The starting design is a nanobody of 113 residues, modelled against a protein disulfide oxidoreductase from Shewanella sp. SNU WT4. All structures and binding effects here are computed, not measured, and may be mistaken.

Target sequence: MFLISTYMQRHMISGAAPELSGQTSLHAPFILQSDPEPTLIYFWGTWCPACRMTSPAVNDLSKDNAVVSVAVSSGSNDDINQFMLSHDYQFAVINDDGELSKRWGAHALPAIYIVKQGEVQWVTSGVTSGWGLKVRMWLSQWL

Starting nanobody: EVQLVESGGGVVQPGGSLRLSCVASRIYSTPFIMAWYRQTPGNQRDWLATITGRGKTRYADSVKGRFTVSRDNAKNTVYLQMNSLRPEDTALYYCRDQQRYYWGQGTLVTVSS

A model of the two together, with the target as the first chain:
Amino acid sequence: MFLISTYMQRHMISGAAPELSGQTSLHAPFILQSDPEPTLIYFWGTWCPACRMTSPAVNDLSKDNAVVSVAVSSGSNDDINQFMLSHDYQFAVINDDGELSKRWGAHALPAIYIVKQGEVQWVTSGVTSGWGLKVRMWLSQWL
Amino acid sequence: EVQLVESGGGVVQPGGSLRLSCVASRIYSTPFIMAWYRQTPGNQRDWLATITGRGKTRYADSVKGRFTVSRDNAKNTVYLQMNSLRPEDTALYYCRDQQRYYWGQGTLVTVSS
């Protein structure tokens, strides 16, 4: 299973994390730091059906872990903020017109990267279980 | 806008202690994840410690055992207790909301003889 997942993700960025900076949809400046604590980066879209299956798990993880997301082609900040409110999601969102998703190689959504110390530790695409995300975050803190 | 205000910085001798405070604006209605960072001139901000709304803590190896993060949710305040301070701990210390990604203004800590 792990080897098949890794093969399917072969186009996603690995190694040194690209720059991730901008403003969240609530106008907070964000710059990805080279932290020893892992950060989960979630590429998604409000239009994306598979993302609706993944977003609840990401939201739950964000209650105890560093999470930032990138909403691709999801309308205005107001559209994104209304979507977040209607689903009771609280993770931070950067509004992307495609540049960040292209830079990160997040061509298929949902896409998830776990970054630690400026390096991509784990990548995944498609629907991912909340338990699987928690395990990956826990392992990234120790490895 | 969300505001975070750090306080408690100052000058201390090596081996000394300081307690930093980070007060979040009263519009915070739920527990939040807070982290402490520090920055020396010409360098990026280094993560030091994180405390979750439920009280789970994590520390960078460089400060583990010397620094303790804690919180008082009734006051929307997070603390960083810094013990056994060393000259290399001299920096501008920031708190950061790790859920909404706001930074405080910073408080200066100087450790020198």
């Amino acid at each position: 299973m792990f080897l098949i997942s890794t093969y399917m993700q072969r186009h996603m960025i690995s190694g040194a994390a690209p720059e991730l900076s901008g403003q969240t949809s609530l106008h907070a400046p964000f710059i990805l730091q080279s932290d020893p604590e892992p950060t989960l980066i979630y590429f998604w879209g409000t239009w994306c059906p598979a993302c609706r299956m993944t977003s609840p798990a990401v939201n739950d993880l964000s209650k105890d872990n560093a999470v930032v997301s990138v909403a691709v082609s999801s309308g205005s900040n107001d559209d994104i903020n209304q979507f977040m409110l209607s689903h009771d999601y609280q993770f931070a969102v950067i509004n992307d017109d495609g540049e960040l998703s292209k830079r990160w190689g997040a061509h298929a959504l949902p896409a998830i990267y776990i970054v630690k110390q400026g390096e991509v530790q784990w990548v995944t695409s498609g629907v991912t279980s909340g338990w699987g995300l928690k395990v990956r975050m826990w392992l990234s803190q120790w490895l | 806008e969300v505001q975070l205000v750090e306080s408690g910085g100052g000058v201390v001798q090596p081996g000394g202690s300081l307690r930093l405070s980070c007060v979040a604006s009263r519009i915070y209605s739920t527990p939040f994840i807070m982290a402490w960072y520090r920055q020396t001139p010409g360098n990026q901000r280094d993560w030091l410690a994180t405390i979750t709304g439920r009280g789970k803590t994590r520390y960078a190896d460089s400060v583990k055992g010397r620094f303790t993060v804690s919180r008082d949710n009734a006051k929307n305040t997070v603390y960083l207790q810094m013990n056994s301070l060393r000259p290399e701990d001299t920096a501008l210390y920031y708190c950061r909301d790790q859920q909404r990604y706001y930074w405080g203004q910073g408080t200066l800590v100087t450790v020198s003889s």

Numbering runs sequentially along each chain, not by an antibody scheme. The nanobody's CDR3 lies against target strands: Y101 packs on F30, V67, V68 and A92 and hydrogen bonds to the V67 backbone, while Y102 reaches A28 and the L26 backbone. From CDR1, I33 rests on the target's K63, D64 and N65. In CDR2, T50 hydrogen bonds to target E37, R58 to Q141, and T52 to D64, which also forms a salt bridge with R54. Framework residues Y37 and W47 meet target D35, P36 and E37.

Each round modifies the parent, meaning the best design so far. Changes always refer to the nanobody.

## Round 1: Y101S

The predicted affinity conferred by Y101S trails that of the parent. The CDR3 tyrosine covers target F30, V67, V68 and A92, whereas with serine the binder finds no reliable placement. Serine keeps a hydroxyl but lacks the ring and its reach, probably leaving this hydrophobic patch unfilled.

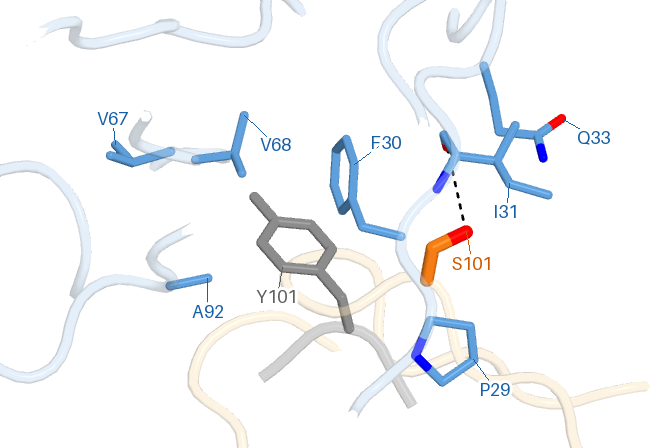
Y101S near target F30, V67, V68 and A92, with the old side chain gray, the new one orange and target residues blue. Throughout, dashed lines are the polar contacts of just the one model drawn; the text follows the consensus of the predictions, so the two can differ.

## Round 2: R100G

Per the model, R100G probably lowers affinity for the target. This CDR3 arginine only grazes target A28, yet the glycine variant has no dependable pose. So light a contact does not explain the loss; glycine may loosen the loop that presents Y101.

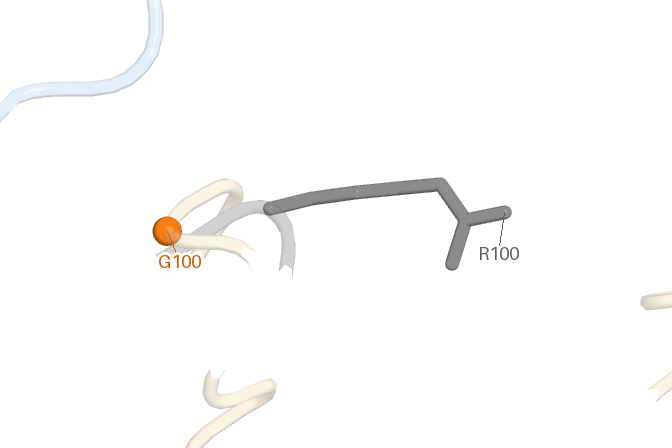
R100G laid onto the parent's pose, with no target residue close enough to draw.

## Round 3: Q99T

Carrying Q99T, the binder is expected to attach much more firmly. In CDR3, glutamine only brushes target Q90 and A92, but threonine packs on Q90 and makes a backbone-to-backbone hydrogen bond with A92. The shorter, branched side chain may let the main chains approach.

The pose shifts, and CDR1 engages: Y28, S29 and T30 meet target L85, D88 and Q90, respectively, while R58 loses its bond to Q141. Q99T is carried forward.

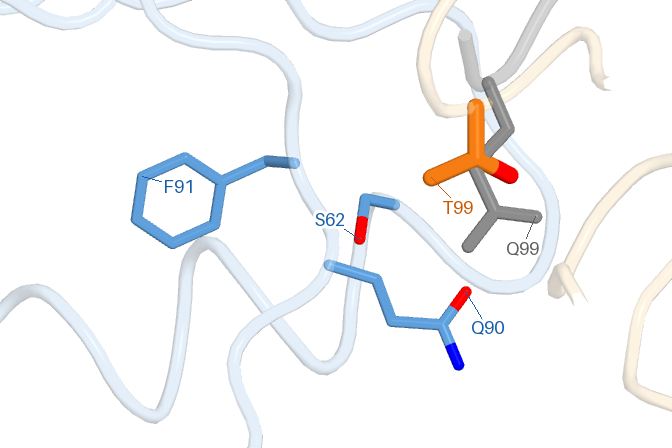
Q99T with target S62, Q90 and F91.

## Round 4: R54L

Checked in silico, R54L looks like a wash. The CDR2 arginine forms salt bridges with D60 and D64 on a target helix, but also sits near the positive K63. Leucine merely packs on D64. The lost attraction may be offset by relief from repulsion. The parent keeps R54.

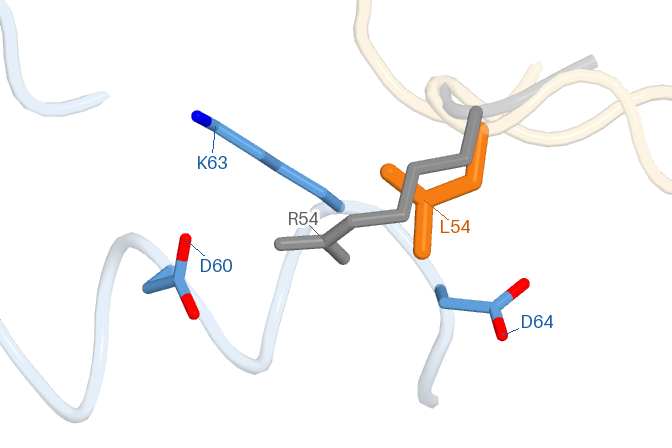
R54L with target D60, K63 and D64.

## Round 5: T30Y

With T30Y, computed affinity falls far below the parent's. The backbone hydrogen bond from this CDR1 position to target Q90 dwindles to a glancing contact, and Y28, S29 and F32 lose interactions too. New packing by W47 and R58 around target E37 does not compensate. A rigid ring seems to fit poorly beside the Q90 loop.

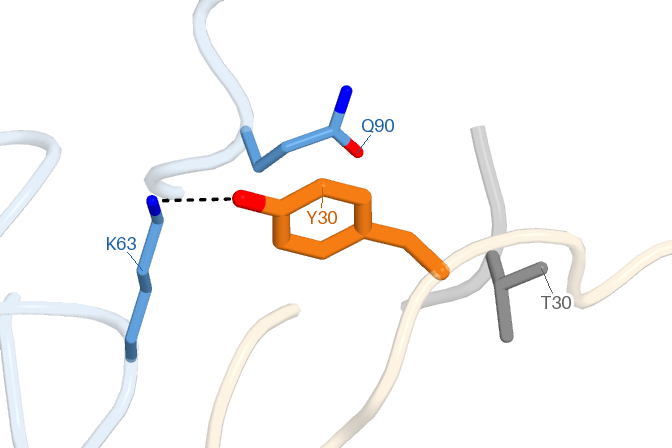
T30Y with target K63 and Q90.

## Round 6: R100S

The model suggests that R100S sharply lowers affinity. In the current parent, the arginine packs on target L26 and Q90; with serine, no convincing pose emerges. As with glycine, a small residue cannot supply the long side chain that this CDR3 position appears to need.

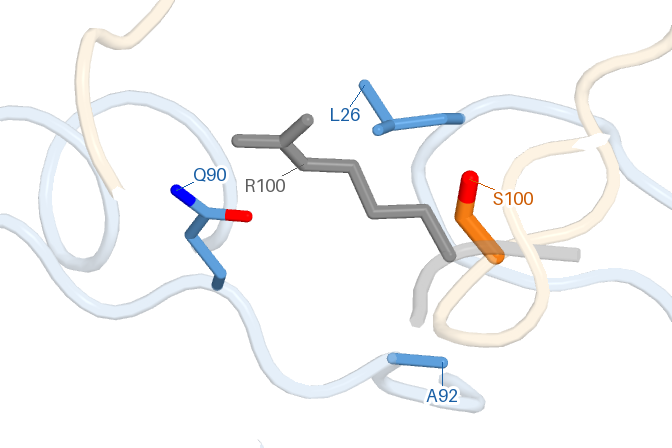
R100S laid onto the parent's pose, with target L26, Q90 and A92.

## Round 7: F32G

With F32G, the binder is predicted to hold on much less firmly. The CDR1 phenylalanine packs on target N59, S62, K63 and Q90, and its backbone bonds to Q90. Glycine makes no lasting contact, and Y28, S29 and T30 lose their interactions, although R58 gains a salt bridge to target E37. The ring probably helps seat the whole loop.

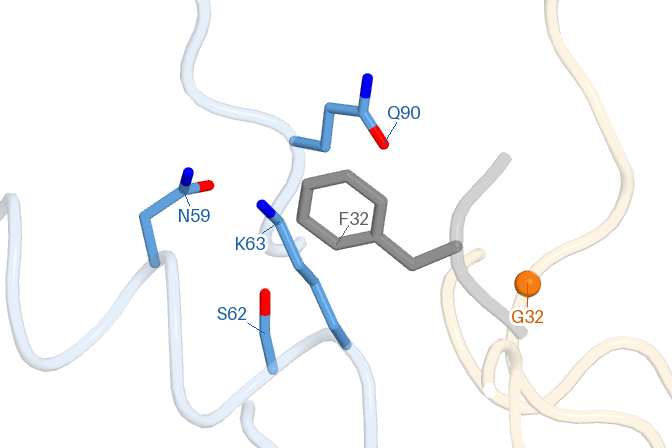
F32G with target N59, S62, K63 and Q90.

## Round 8: T30S and T99H

In silico, T30S with T99H looks like a major downgrade. The parent's threonines, in CDR1 and CDR3, both meet target Q90, and T99 also bonds to the A92 backbone. The variant cannot be placed with confidence. Histidine may crowd that close approach, but the effects of the two changes cannot be separated.

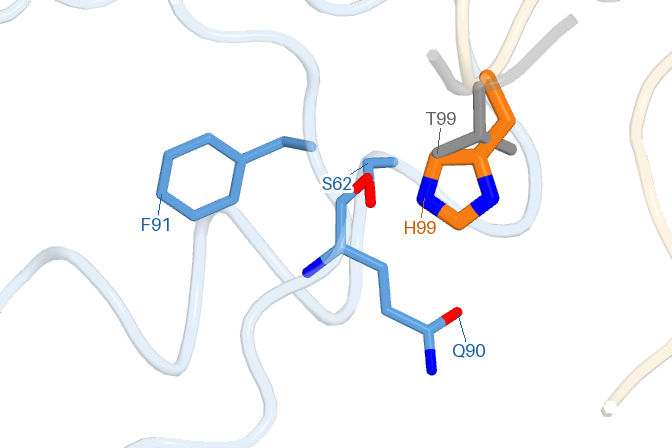
T99H with target S62, Q90 and F91.

## Round 9: S29N

The affinity predicted with S29N roughly equals that of the parent. The CDR1 serine hydrogen bonds to target D88, whereas asparagine only skims Q90. That bond apparently contributes little, as is common where water competes for polar groups. S29 stays.

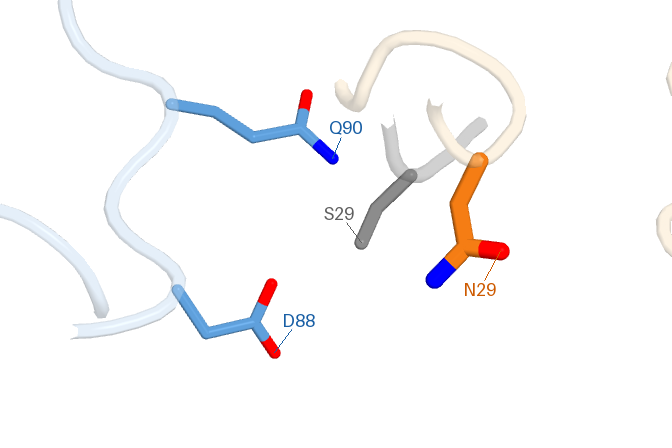
S29N with target D88 and Q90.

## Round 10: R100I

Per the model, R100I probably weakens binding greatly. Arginine's packing on target L26 and Q90 gives way to faint contacts with A28, P29 and F30. The pose shifts and CDR1 loses contacts, a cost that new salt bridges from R58 to target E37 and R96 to target D35 fail to repay. Hydrophobic bulk evidently cannot replace arginine's reach or charge.

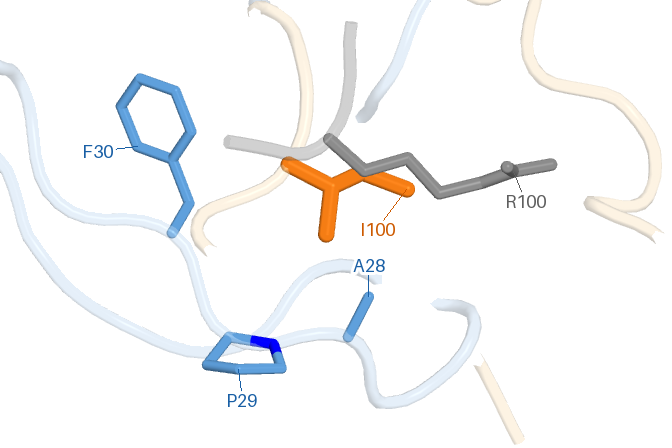
R100I with target A28, P29 and F30, the old binder laid onto the new pose.

## Round 11: Q98K

Carrying Q98K, the binder is expected to attach more firmly. The CDR3 glutamine has no stable partner, while lysine forms salt bridges with target D35 and E37, a natural match for a long, positive side chain. Framework Y37 and W47 gain contacts with D35 and P36. Although Y28, S29 and T30 give up the interactions gained in round 3, Q98K joins the parent.

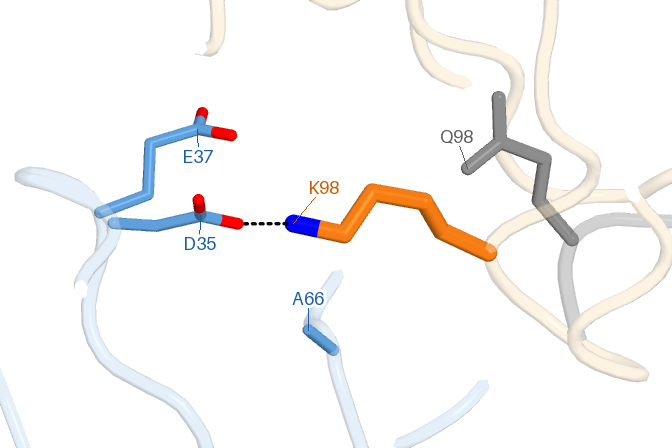
Q98K with target D35, E37 and A66.

## Round 12: G53A

Checked computationally, G53A looks like an upgrade. Glycine in CDR2 just grazes target D64; alanine packs on K63 and forms a backbone-to-backbone hydrogen bond with it. The methyl group may both add packing and steady the loop. R54 also gains packing on K63, while R58 bonds to the D64 backbone and S29 to target Q90. G53A is kept.

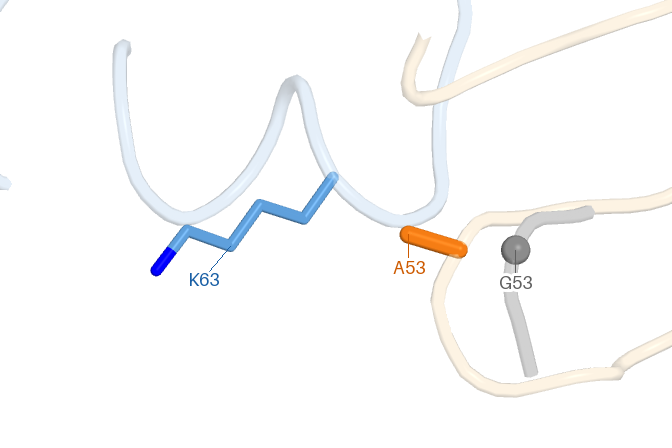
G53A with target K63.

## Round 13: R96K and Y101N

The modelled affinity conferred by R96K and Y101N trails the parent's by a wide margin. Within CDR3, position 96 goes from lightly touching target F30, I31 and Q33 to brushing only Q33. Asparagine at 101 still packs on F30 and bonds to the P29 backbone, but abandons V67, V68 and A92. Given round 1, losing the ring is the likelier cause, though R96K may contribute.

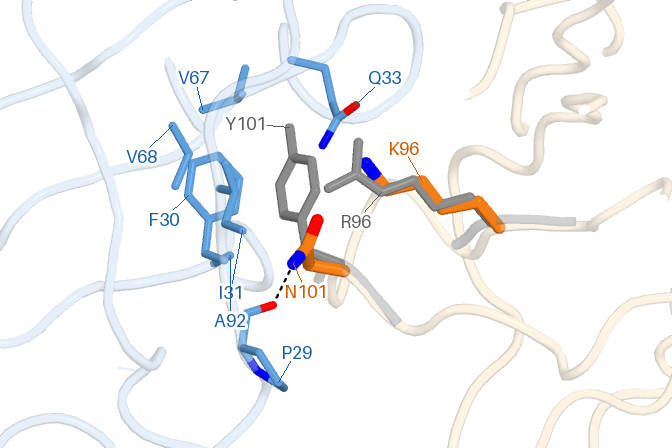
Y101N and R96K with target F30, Q33, V67, V68 and A92.

## Round 14: R58K

According to the model, R58K lowers affinity considerably. The CDR2 arginine packs on target E37 and Q141, forms a salt bridge with E37 and bonds to the D64 backbone. Lysine packs on E37 and bonds to Q141, but loses the salt bridge and backbone bond. Charge alone seems insufficient: arginine's broad guanidinium group can engage several partners at once.

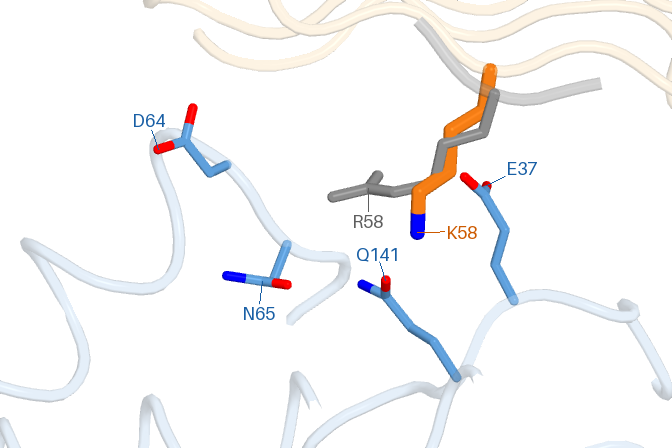
R58K with target E37, D64, N65 and Q141.

## Round 15: T30R and G55D

With T30R and G55D, the binder is predicted to attach more firmly. T30 in CDR1 has no steady contact in this parent, whereas arginine reaches target D88 to form a salt bridge. Position 55 in CDR2 makes no persistent contact before or after. I33 gains packing on target K63, while S29 loses its bond to Q90 and F32 its packing on K63 and Q90.

The salt bridge is a plausible source of the gain, but neither change is tested alone. Both are carried forward.

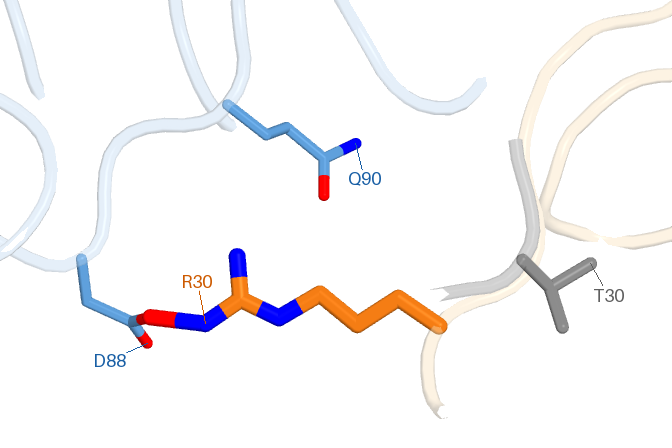
T30R with target D88 and Q90.

## Round 16: R54E and Y102L

Checked in silico, R54E with Y102L looks like a steep downgrade. Glutamate in CDR2 replaces salt bridges to target D60 and D64 with a like charge beside D64, and K56 loses its packing there. In CDR3, leucine scarcely reaches target A28, on which tyrosine packs. Since a neutral residue at 54 is tolerated in round 4, repulsion is a reasonable suspect, but Y102L may share the blame.

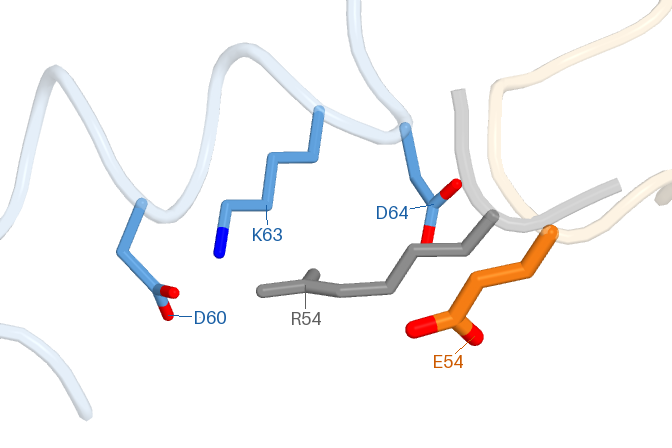
R54E with target D60, K63 and D64.

## Round 17: R58Q

The predicted affinity with R58Q falls short of the parent's. Glutamine hydrogen bonds to target Q141 but gives up arginine's salt bridge to E37 and bond to the D64 backbone. Lysine loses the same interactions, which supports their importance, though the contacts do not explain why it fares worse than glutamine.

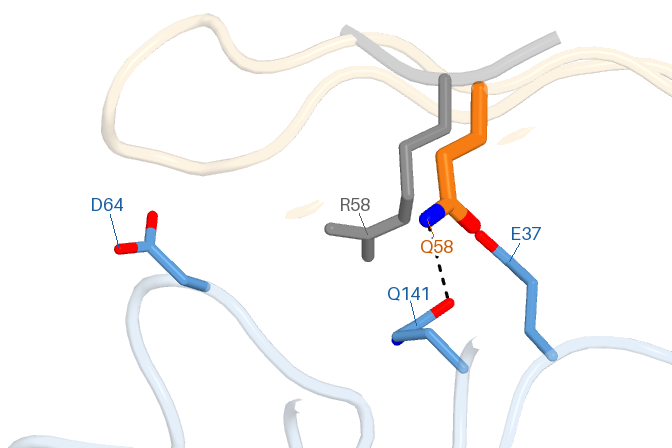
R58Q with target E37, D64 and Q141.

## What the target wants

The best design is the one from round 15, carrying T30R, G53A, G55D, Q98K and Q99T. It is predicted to bind far better than the start, with a confidently modelled interface.

Final nanobody: EVQLVESGGGVVQPGGSLRLSCVASRIYSRPFIMAWYRQTPGNQRDWLATITARDKTRYADSVKGRFTVSRDNAKNTVYLQMNSLRPEDTALYYCRDKTRYYWGQGTLVTVSS

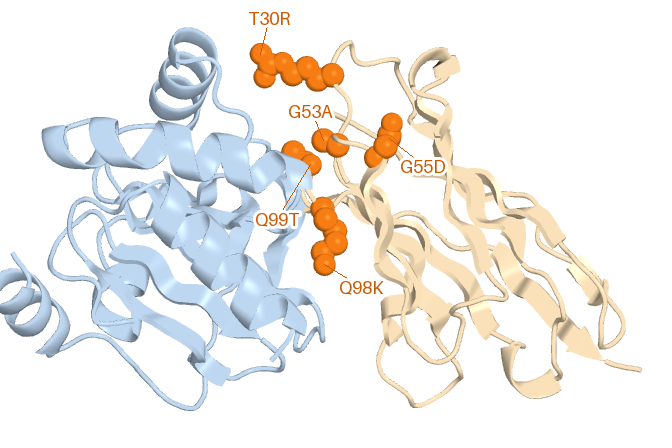
The final complex, with the target pale blue, the binder pale orange and side chains that differ from the start as orange spheres.

The predictions favor an aromatic anchor, binder Y101, on the target's F30, V67, V68 and A92, surrounded by positive side chains that meet target acids. Lysine at 98 suits D35 and E37, which binder Y37, W47 and T50 also help cover. Position 58 prefers arginine, spanning E37 and the D64 backbone. Arginine at 30 reaches D88, though its benefit is seen only alongside G55D.

Compact residues are favored where main chains meet: alanine at 53 against target K63, and threonine at 99, which brings a large predicted gain even though its contacts are not prominent in the final model. Positions 29 and 54 are more forgiving, accepting asparagine and leucine without benefit.

The predictions argue against small polar residues at 101, glycine at 32, tyrosine at 30, and replacing R58 or R100, even though R100's contacts can look minor. Less certainly, they discourage histidine at 99 and a negative charge at 54, facing the target's D60 and D64.